Student: The surface this nanobody covers takes in two helical stretches and the neighbouring loops of a DUF7344 domain-containing protein from Haladaptatus.

The target sequence is: MVQSESIRLDAVFNILSDGERRRVMNHLTNASDGTATLEELATLGNDSAGSEVRLRHIHLPRLDAAKLIEYDARTETIRYHDSPLLENILDCCLESDPAL

The starting binder is: QVQLVESGGSLVQPGGSLRLSCAASGRTFDIKYMGWFRQAPGKEREFVAAIRWIGGNTNYADSAKGRFTLSRDNTKNTVYLQMNSLKPDDTAVYYCAAALRLGGGVNPSNYDYWGQGTQVTVSS

Predicted starting complex, target first:
């Protein structure tokens, strides 16, 4: 079994400092197969068109660079990349503020 | 370490209902996800439903959607599977499982702890 590379605490806090990224990661970690399409993620908020632009150009690149997701551009599918530290912090966020 | 104990399995007629429960004990604050799986004679174990420990998000197999409801009692370390409109095809040993990691809850290999199972029989 290949062990996933751990990410540092600073990187996780930087990623989770943005509400859209918190909701994206929450959705992915709740998904039964750990995946979502760009379309699904874009509809999480009230502004699907604006969300899609931010996802494509800001959020997905940052999540990918932090090794929290893998993005397949052909299918526009995002796969969660296992991160115990991120999961613990998200749970803390969810307990304190269910709206994230 | 986490211990899981299922209960509630029984013989029921088609169209009937059952409520399964799974009580968790031990290091339950390590749990991220609880799931139910089932295994019919001669078949592979299959996913039924799963619930995130914090927040309560649920996922269901297609065969369970609309008939089964998974819930958690926040005051107890217990999850419940309410099974309605039971069919003979639902006959199986039902297993409770707990995972220490999020993501991919349909995959039994992601679950770290398993109960002993409870038999559900739906017979006309």
């Amino acid at each position: 079994m290949v062990q996933s590379e751990s990410i540092r605490l600073d990187a996780v806090f930087n990623i989770l400092s943005d509400g859209e990224r918190r909701r994206v990661m929450n959705h992915l970690t709740n998904a039964s197969d750990g995946t979502a399409t760009l379309e699904e993620l874009a509809t999480l908020g009230n502004d699907s068109a604006g969300s899609e632009v931010r996802l494509r150009h800001i959020h997905l690149p940052r999540l990918d660079a932090a090794k929290l997701i893998e993005y397949d551009a052909r299918t526009e599918t995002i796969r969660y990349h296992d991160s115990p530290l991120l999961e613990n912090i998200l749970d803390c966020c969810l307990e304190s503020d269910p709206a994230l | 370490q986490v211990q899981l104990v299922e209960s509630g399995g029984s013989l029921v007629q088609p169209g009937g209902s059952l409520r399964l429960s799974c009580a968790a004990s031990g290091r339950t604050f390590d749990i991220k996800y609880m799931g139910w799986f089932r295994q019919a004679p001669g078949k592979e174990r299959e996913f039924v439903a799963a619930i995130r420990w914090i927040g309560g998000n649920t996922n269901y197999a297609d065969s369970a959607k609309g008939r089964f409801t998974l819930s958690r009692d926040n005051t107890k370390n217990t999850v419940y599977l309410q099974m309605n409109s039971l069919k003979p095809d639902d006959t199986a040993v039902y297993y409770c499982a707990a995972a220490l990691r999020l993501g991919g809850g349909v995959n039994p290999s992601n679950y770290d702890y398993w109960g002993q199972g409870t038999q559900v029989t739906v017979s006309s």

How do they meet?

Tutor: Every structure and binding effect here is a computed best guess, not a measurement. Numbering runs sequentially along each chain, with no antibody scheme. The binder's Lys32 and Arg52 form salt bridges with target Asp91, while its CDR3 loop makes backbone hydrogen bonds with target Thr29, Ser32 and Glu87.

Student: In the first round, does the binder replacement Gly104Asp improve affinity?

Tutor: No, predicted affinity drops sharply. Gly104 in CDR3 lightly brushes the target loop from Ala31 to Gly34, and the variant has no reliable binding pose. Aspartate may crowd that loop or repel target Asp33.

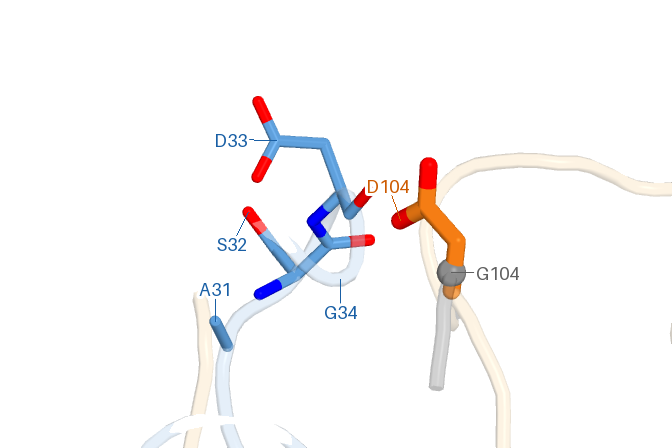
Gly104Asp is laid onto the earlier pose, with the old residue gray, the new one orange and target Ala31 to Gly34 blue. Only one of the repeated predictions is pictured each time, with dashes for its possible hydrogen bonds; the text goes by what most predictions agree on, which may be fewer bonds.

Student: True or false: Asn57Ser with Gly104Thr strengthens binding.

Tutor: False; modelled binding gets much weaker. Asn57 in CDR2 rests against target Asn30, and the variant cannot be placed with confidence. Shortening that side chain or crowding the target loop with threonine could each be responsible.

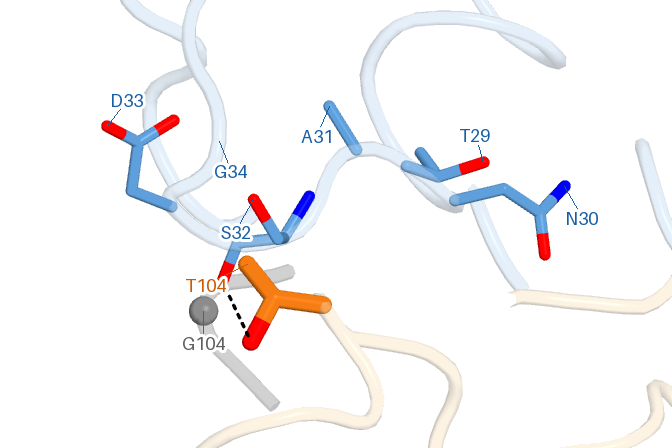
Gly104Thr is shown with target Thr29 to Gly34.

Student: I only have budget for improvements. Does Leu100Arg with Leu102Phe qualify?

Tutor: It doesn't; expected binding goes far down. In CDR3, Leu100 only grazes target Glu87, whereas Leu102 nestles against target Thr29 and Glu87. A ring may fit poorly there, but two replacements and an uncertain pose leave the cause open.

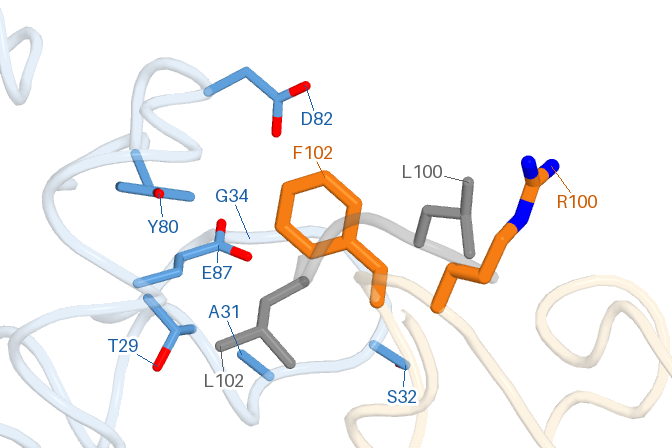
Leu100Arg and Leu102Phe are shown with target Thr29, Tyr80, Asp82 and Glu87.

Student: Does Val106Ile do anything to binding at all?

Tutor: Yes, it greatly weakens predicted binding. Binder Val106 lies against target Ser32, and their backbones share a hydrogen bond. With isoleucine no dependable pose emerges, suggesting little room for an extra carbon.

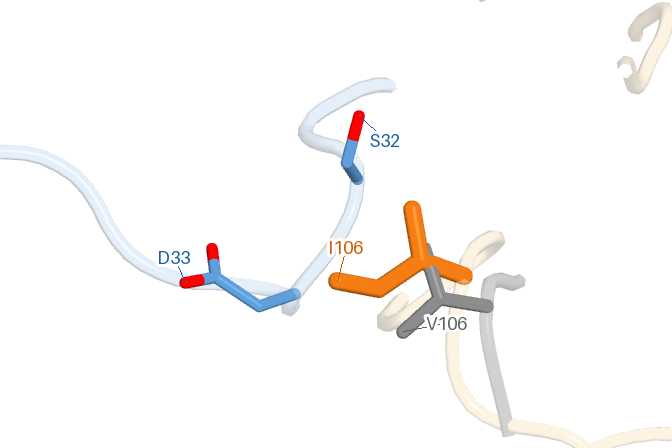
Val106Ile is shown with target Ser32 and Asp33.

Student: After Val106Gly and Asn107Ser, does the binder attach better?

Tutor: Yes, it is predicted to attach better, and this becomes the current lead. Binder Gly106 gives up valine's packing but keeps the backbone bond to target Ser32. Binder Ser107 grazes that same residue, where asparagine has no steady contact. Smaller residues may let the backbones settle together, though neither replacement earns the credit alone.

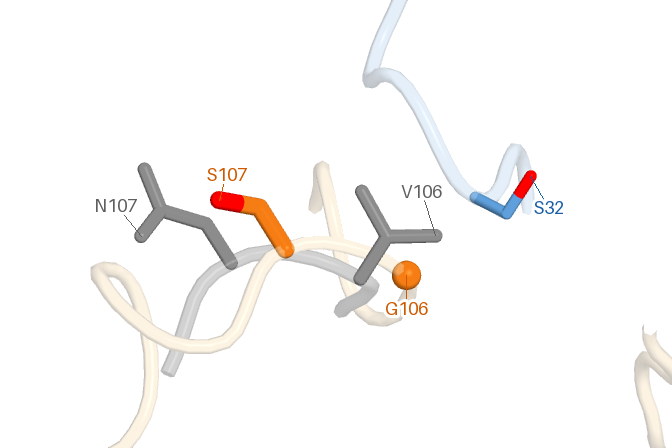
Val106Gly and Asn107Ser are shown with target Ser32.

Student: What's the verdict on Arg101Tyr?

Tutor: Unfavourable, with far weaker computed binding. Binder Arg101 lies against target Pro84 and forms a salt bridge with target Asp82. The variant has no trustworthy pose, perhaps because a rigid, neutral ring cannot replace a flexible, positive chain on this acidic patch.

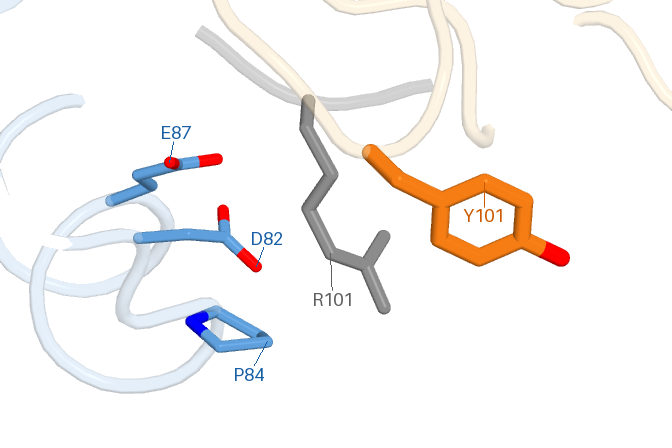
Arg101Tyr is laid onto the earlier pose beside target Asp82, Pro84 and Glu87.

Student: Can you tell me whether Gly105Ser improves affinity?

Tutor: Yes, predicted affinity improves, and Ser105 joins the current lead. Both residues make the same backbone bond to target Ser32, while binder Tyr33 loses a hydrogen bond to the backbone of target Asn30. These contacts don't explain the gain; serine may make the loop less floppy.

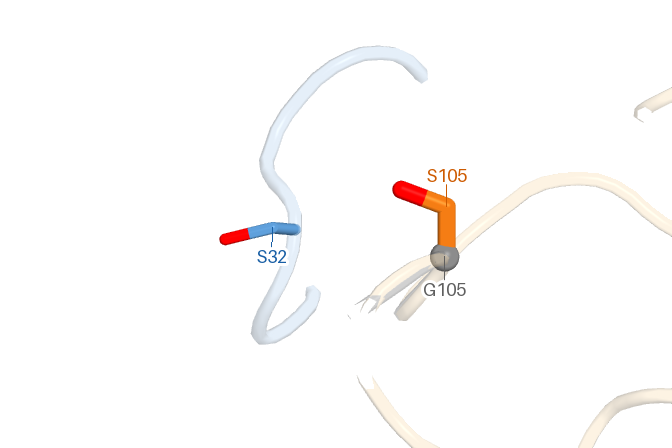
Gly105Ser is shown with target Ser32.

Student: True or false: Ile54Phe strengthens binding.

Tutor: False; modelled binding gets weaker. Either side chain, in CDR2, sits against Asp91 and Glu95 on a target helix, so the contacts give no clear reason. The compact isoleucine may simply match that surface better.

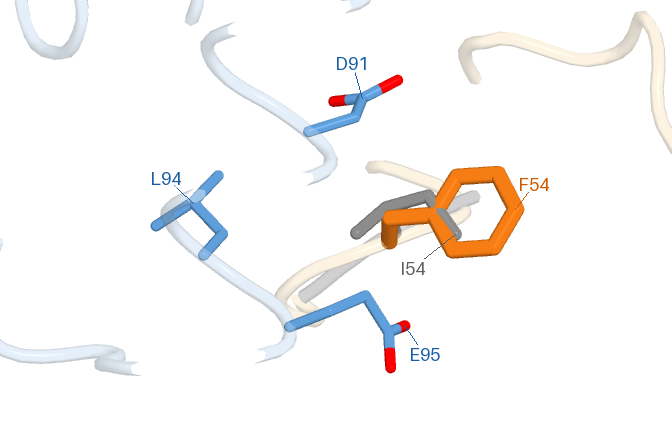
Ile54Phe is shown with target Asp91, Leu94 and Glu95.

Student: Does Lys32Arg with Leu100Tyr earn a place in my budget?

Tutor: It doesn't; expected binding falls steeply. Binder Arg32 keeps lysine's hydrogen bond to target Asn88 and salt bridge with target Asp91, and binder Tyr100, like leucine, hardly reaches target Glu87. The loss is unexplained: keeping the same contacts is no guarantee.

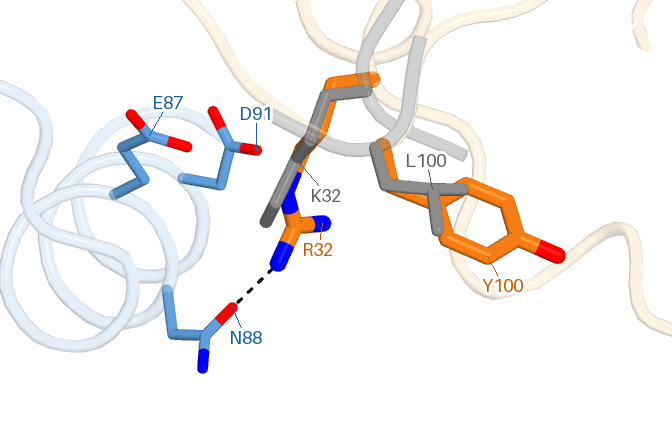
Lys32Arg and Leu100Tyr are shown with target Glu87, Asn88 and Asp91.

Student: Do Tyr33Phe and Asn57Phe together do anything to binding?

Tutor: Yes, they strengthen predicted binding, and both enter the current lead. In CDR1, Phe33 loses tyrosine's hydrogen bond to the backbone of target Thr29. Binder Phe57 takes over the packing against target Asn30, and binder Arg101 gains contact with target Glu87. A broad ring may cover the target's asparagine better, but this round cannot separate the two replacements.

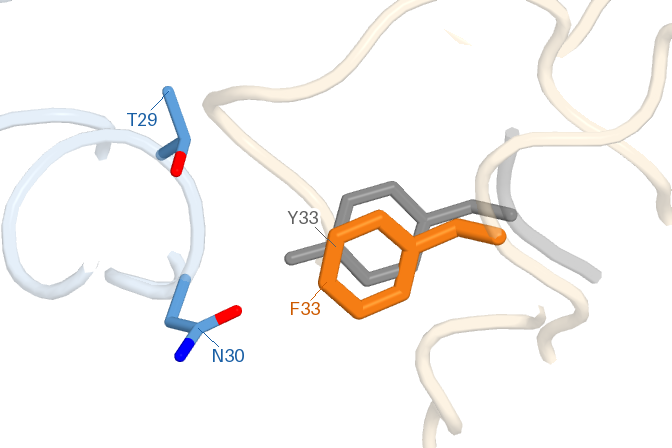
Tyr33Phe is shown with target Thr29 and Asn30.

Student: With Ser105Thr and Ser107Arg, does the binder attach better than before?

Tutor: No, it is predicted to attach less well. Binder Thr105 keeps the backbone bond to target Ser32, and binder Arg107 adds a hydrogen bond to the backbone of target Asp33. However, binder Asn59 stops packing against target Ser32, so the added bulk may disturb the fit around this loop.

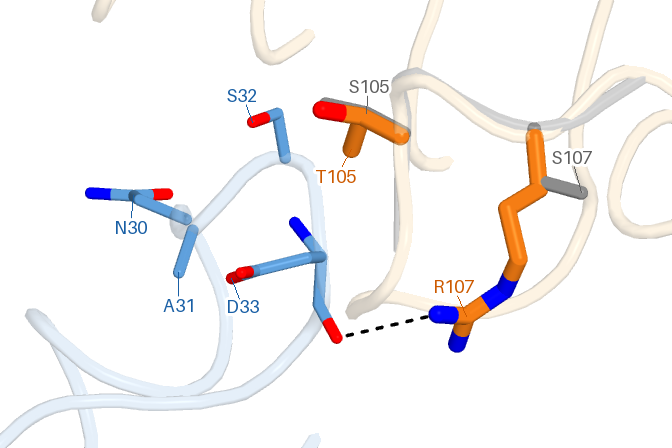
Ser105Thr and Ser107Arg are shown with target Asn30 to Asp33.

Student: What's the verdict on Leu102His?

Tutor: Unfavourable, with much weaker modelled binding. Binder Leu102 packs against target Thr29 and Glu87 and hydrogen-bonds to the latter through its backbone. Histidine leaves no convincing pose. As a lone replacement, it suggests that this spot prefers an aliphatic side chain to a polar ring.

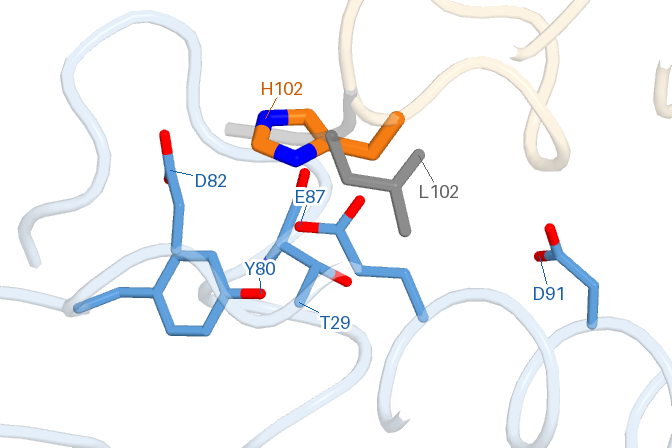
Leu102His is shown with target Thr29, Tyr80, Glu87 and Asp91.

Student: Does Arg101Gly with Gly106Asp improve affinity?

Tutor: No, computed affinity drops. Binder Arg101 spans target Asp82, Pro84 and Glu87, whereas glycine only skims the last. Binder Asp106 keeps the backbone bond to target Ser32 and adds packing, but binder Gly104 loses the backbone bond to target Ala31 that it has in the current lead. Either replacement could be costly.

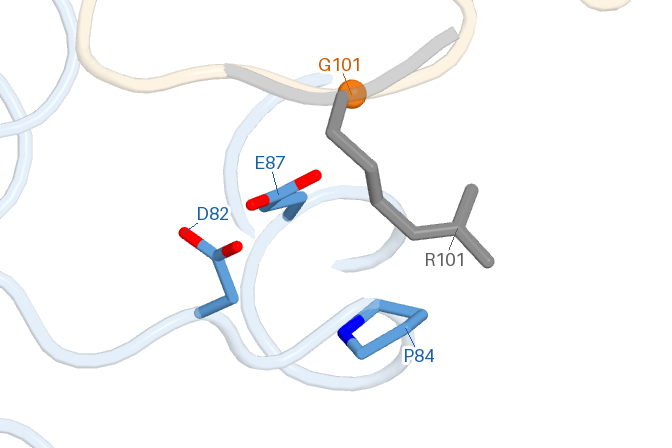
Arg101Gly is shown with target Asp82, Pro84 and Glu87.

Student: True or false: Phe57Leu strengthens binding.

Tutor: False; predicted binding gets weaker. Leucine still rests on target Asn30, but binder Arg52 loses a hydrogen bond to target Thr29, and binder Asn59 loses its packing against target Ser32. The ring may therefore help position its CDR2 neighbours.

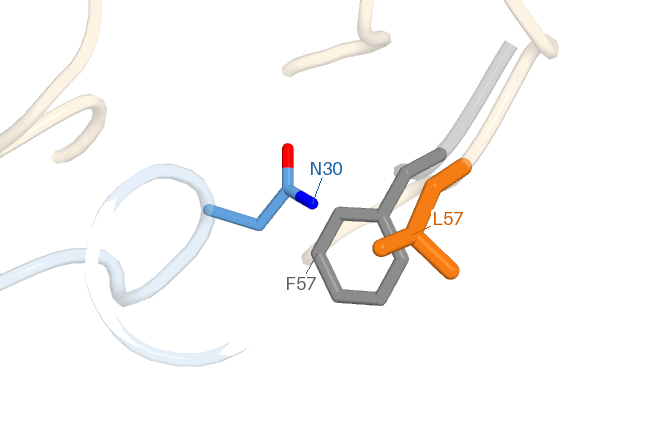
Phe57Leu is shown with target Asn30.

Student: Does Phe57Asn with Gly106Val qualify for my budget?

Tutor: It doesn't; expected binding goes down. Both restore starting residues, with asparagine against target Asn30 and valine adding packing against target Ser32. Binder Arg101 loses its hold on target Glu87, which may reflect a shift across the interface.

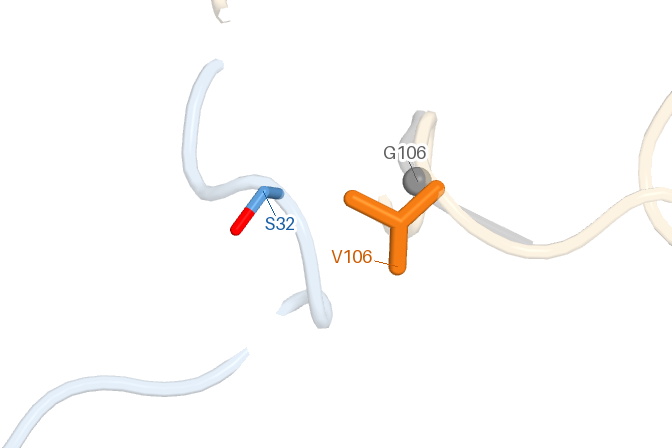
Gly106Val is shown with target Ser32.

Student: Does Phe33Tyr with Gly106Val change binding at all?

Tutor: Yes, it weakens modelled binding. Tyrosine regains its hydrogen bond to the backbone of target Thr29 and valine its packing against target Ser32, yet binder Arg101 again stops packing against target Glu87. Valine is common to this round and the previous one, making it a suspect, though neither isolates it.

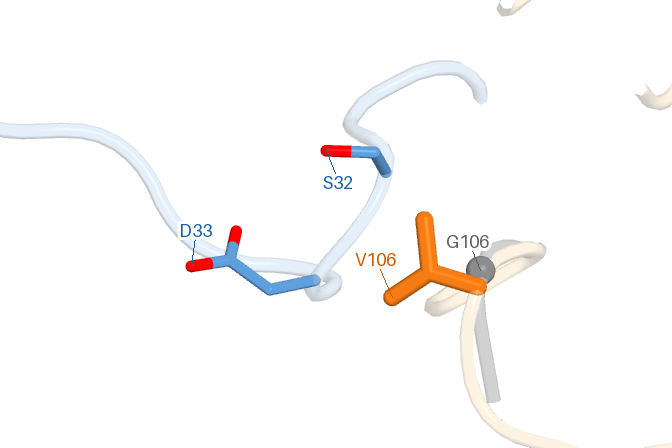
Gly106Val is shown with target Ser32 and Asp33.

Student: After Phe57Ser and Gly104Ser, does the binder attach better?

Tutor: No, it is predicted to attach far less well. Binder Ser57 scarcely reaches target Asn30, although binder Phe33 now packs there and binder Ser104 keeps the backbone bond to target Ala31. The binder also loses Arg52's bond to target Thr29 and Arg101's packing against target Glu87. Both the missing ring and the loss of glycine's flexibility may contribute.

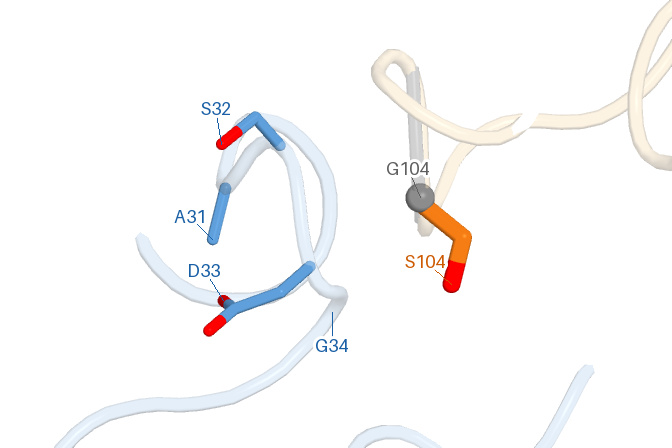
Gly104Ser is shown with target Ala31 to Gly34.

Student: What's the verdict on Leu100Trp with Leu102Tyr?

Tutor: Unfavourable, with weaker computed binding. Binder Trp100 still only grazes target Glu87. Binder Tyr102 keeps leucine's contacts and adds packing and a hydrogen bond with target Asp91, but the binder loses Gly103's backbone bond to target Thr29 and Arg101's packing against target Glu87. The larger rings may nudge CDR3 out of place.

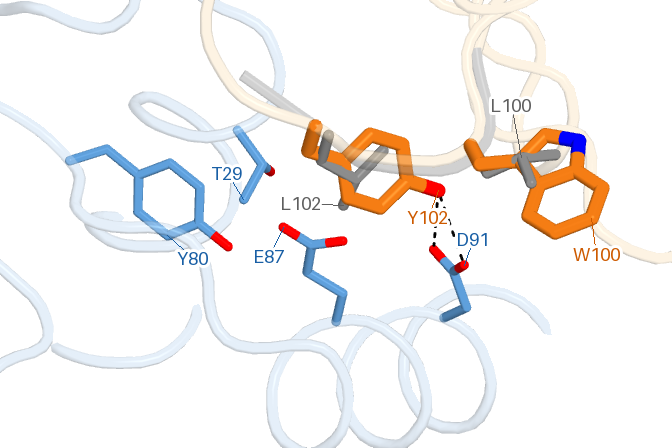
Leu100Trp and Leu102Tyr are shown with target Thr29, Tyr80, Glu87 and Asp91.

Student: Which design comes out best overall?

Tutor: The current lead, carrying Tyr33Phe, Asn57Phe, Gly105Ser, Val106Gly and Asn107Ser. It is predicted to bind far better than the start, with a confidently modelled interface.

Its sequence is: QVQLVESGGSLVQPGGSLRLSCAASGRTFDIKFMGWFRQAPGKEREFVAAIRWIGGFTNYADSAKGRFTLSRDNTKNTVYLQMNSLKPDDTAVYYCAAALRLGGSGSPSNYDYWGQGTQVTVSS

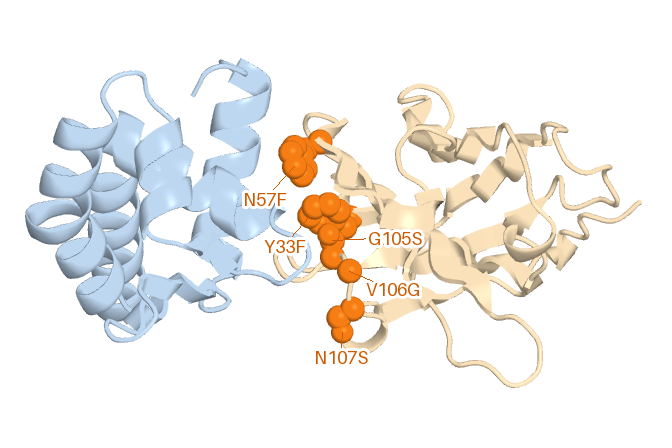
The whole final complex shows the target in pale blue, the binder in pale orange and the side chains that differ from the start as orange spheres.

Student: So what does this target want from a binder?

Tutor: The predictions favour positive side chains facing its acidic surface: binder Lys32 and Arg52 at target Asp91, and binder Arg101 across target Asp82, Pro84 and Glu87, although its salt bridge is absent from the final design. They favour aliphatic packing from binder Ile54 and Leu102, and an aromatic Phe57 over target Asn30, with the binder's Arg52 and Asn59 supplying hydrogen bonds nearby.

Along target Thr29 to Ser32, they favour backbone hydrogen bonds from small residues: the binder's Gly103, Gly104, Ser105 and Gly106. They argue against bulk in that stretch, rings at binder positions 54, 101 and 102, and accepting a new hydrogen bond at the expense of neighbouring contacts.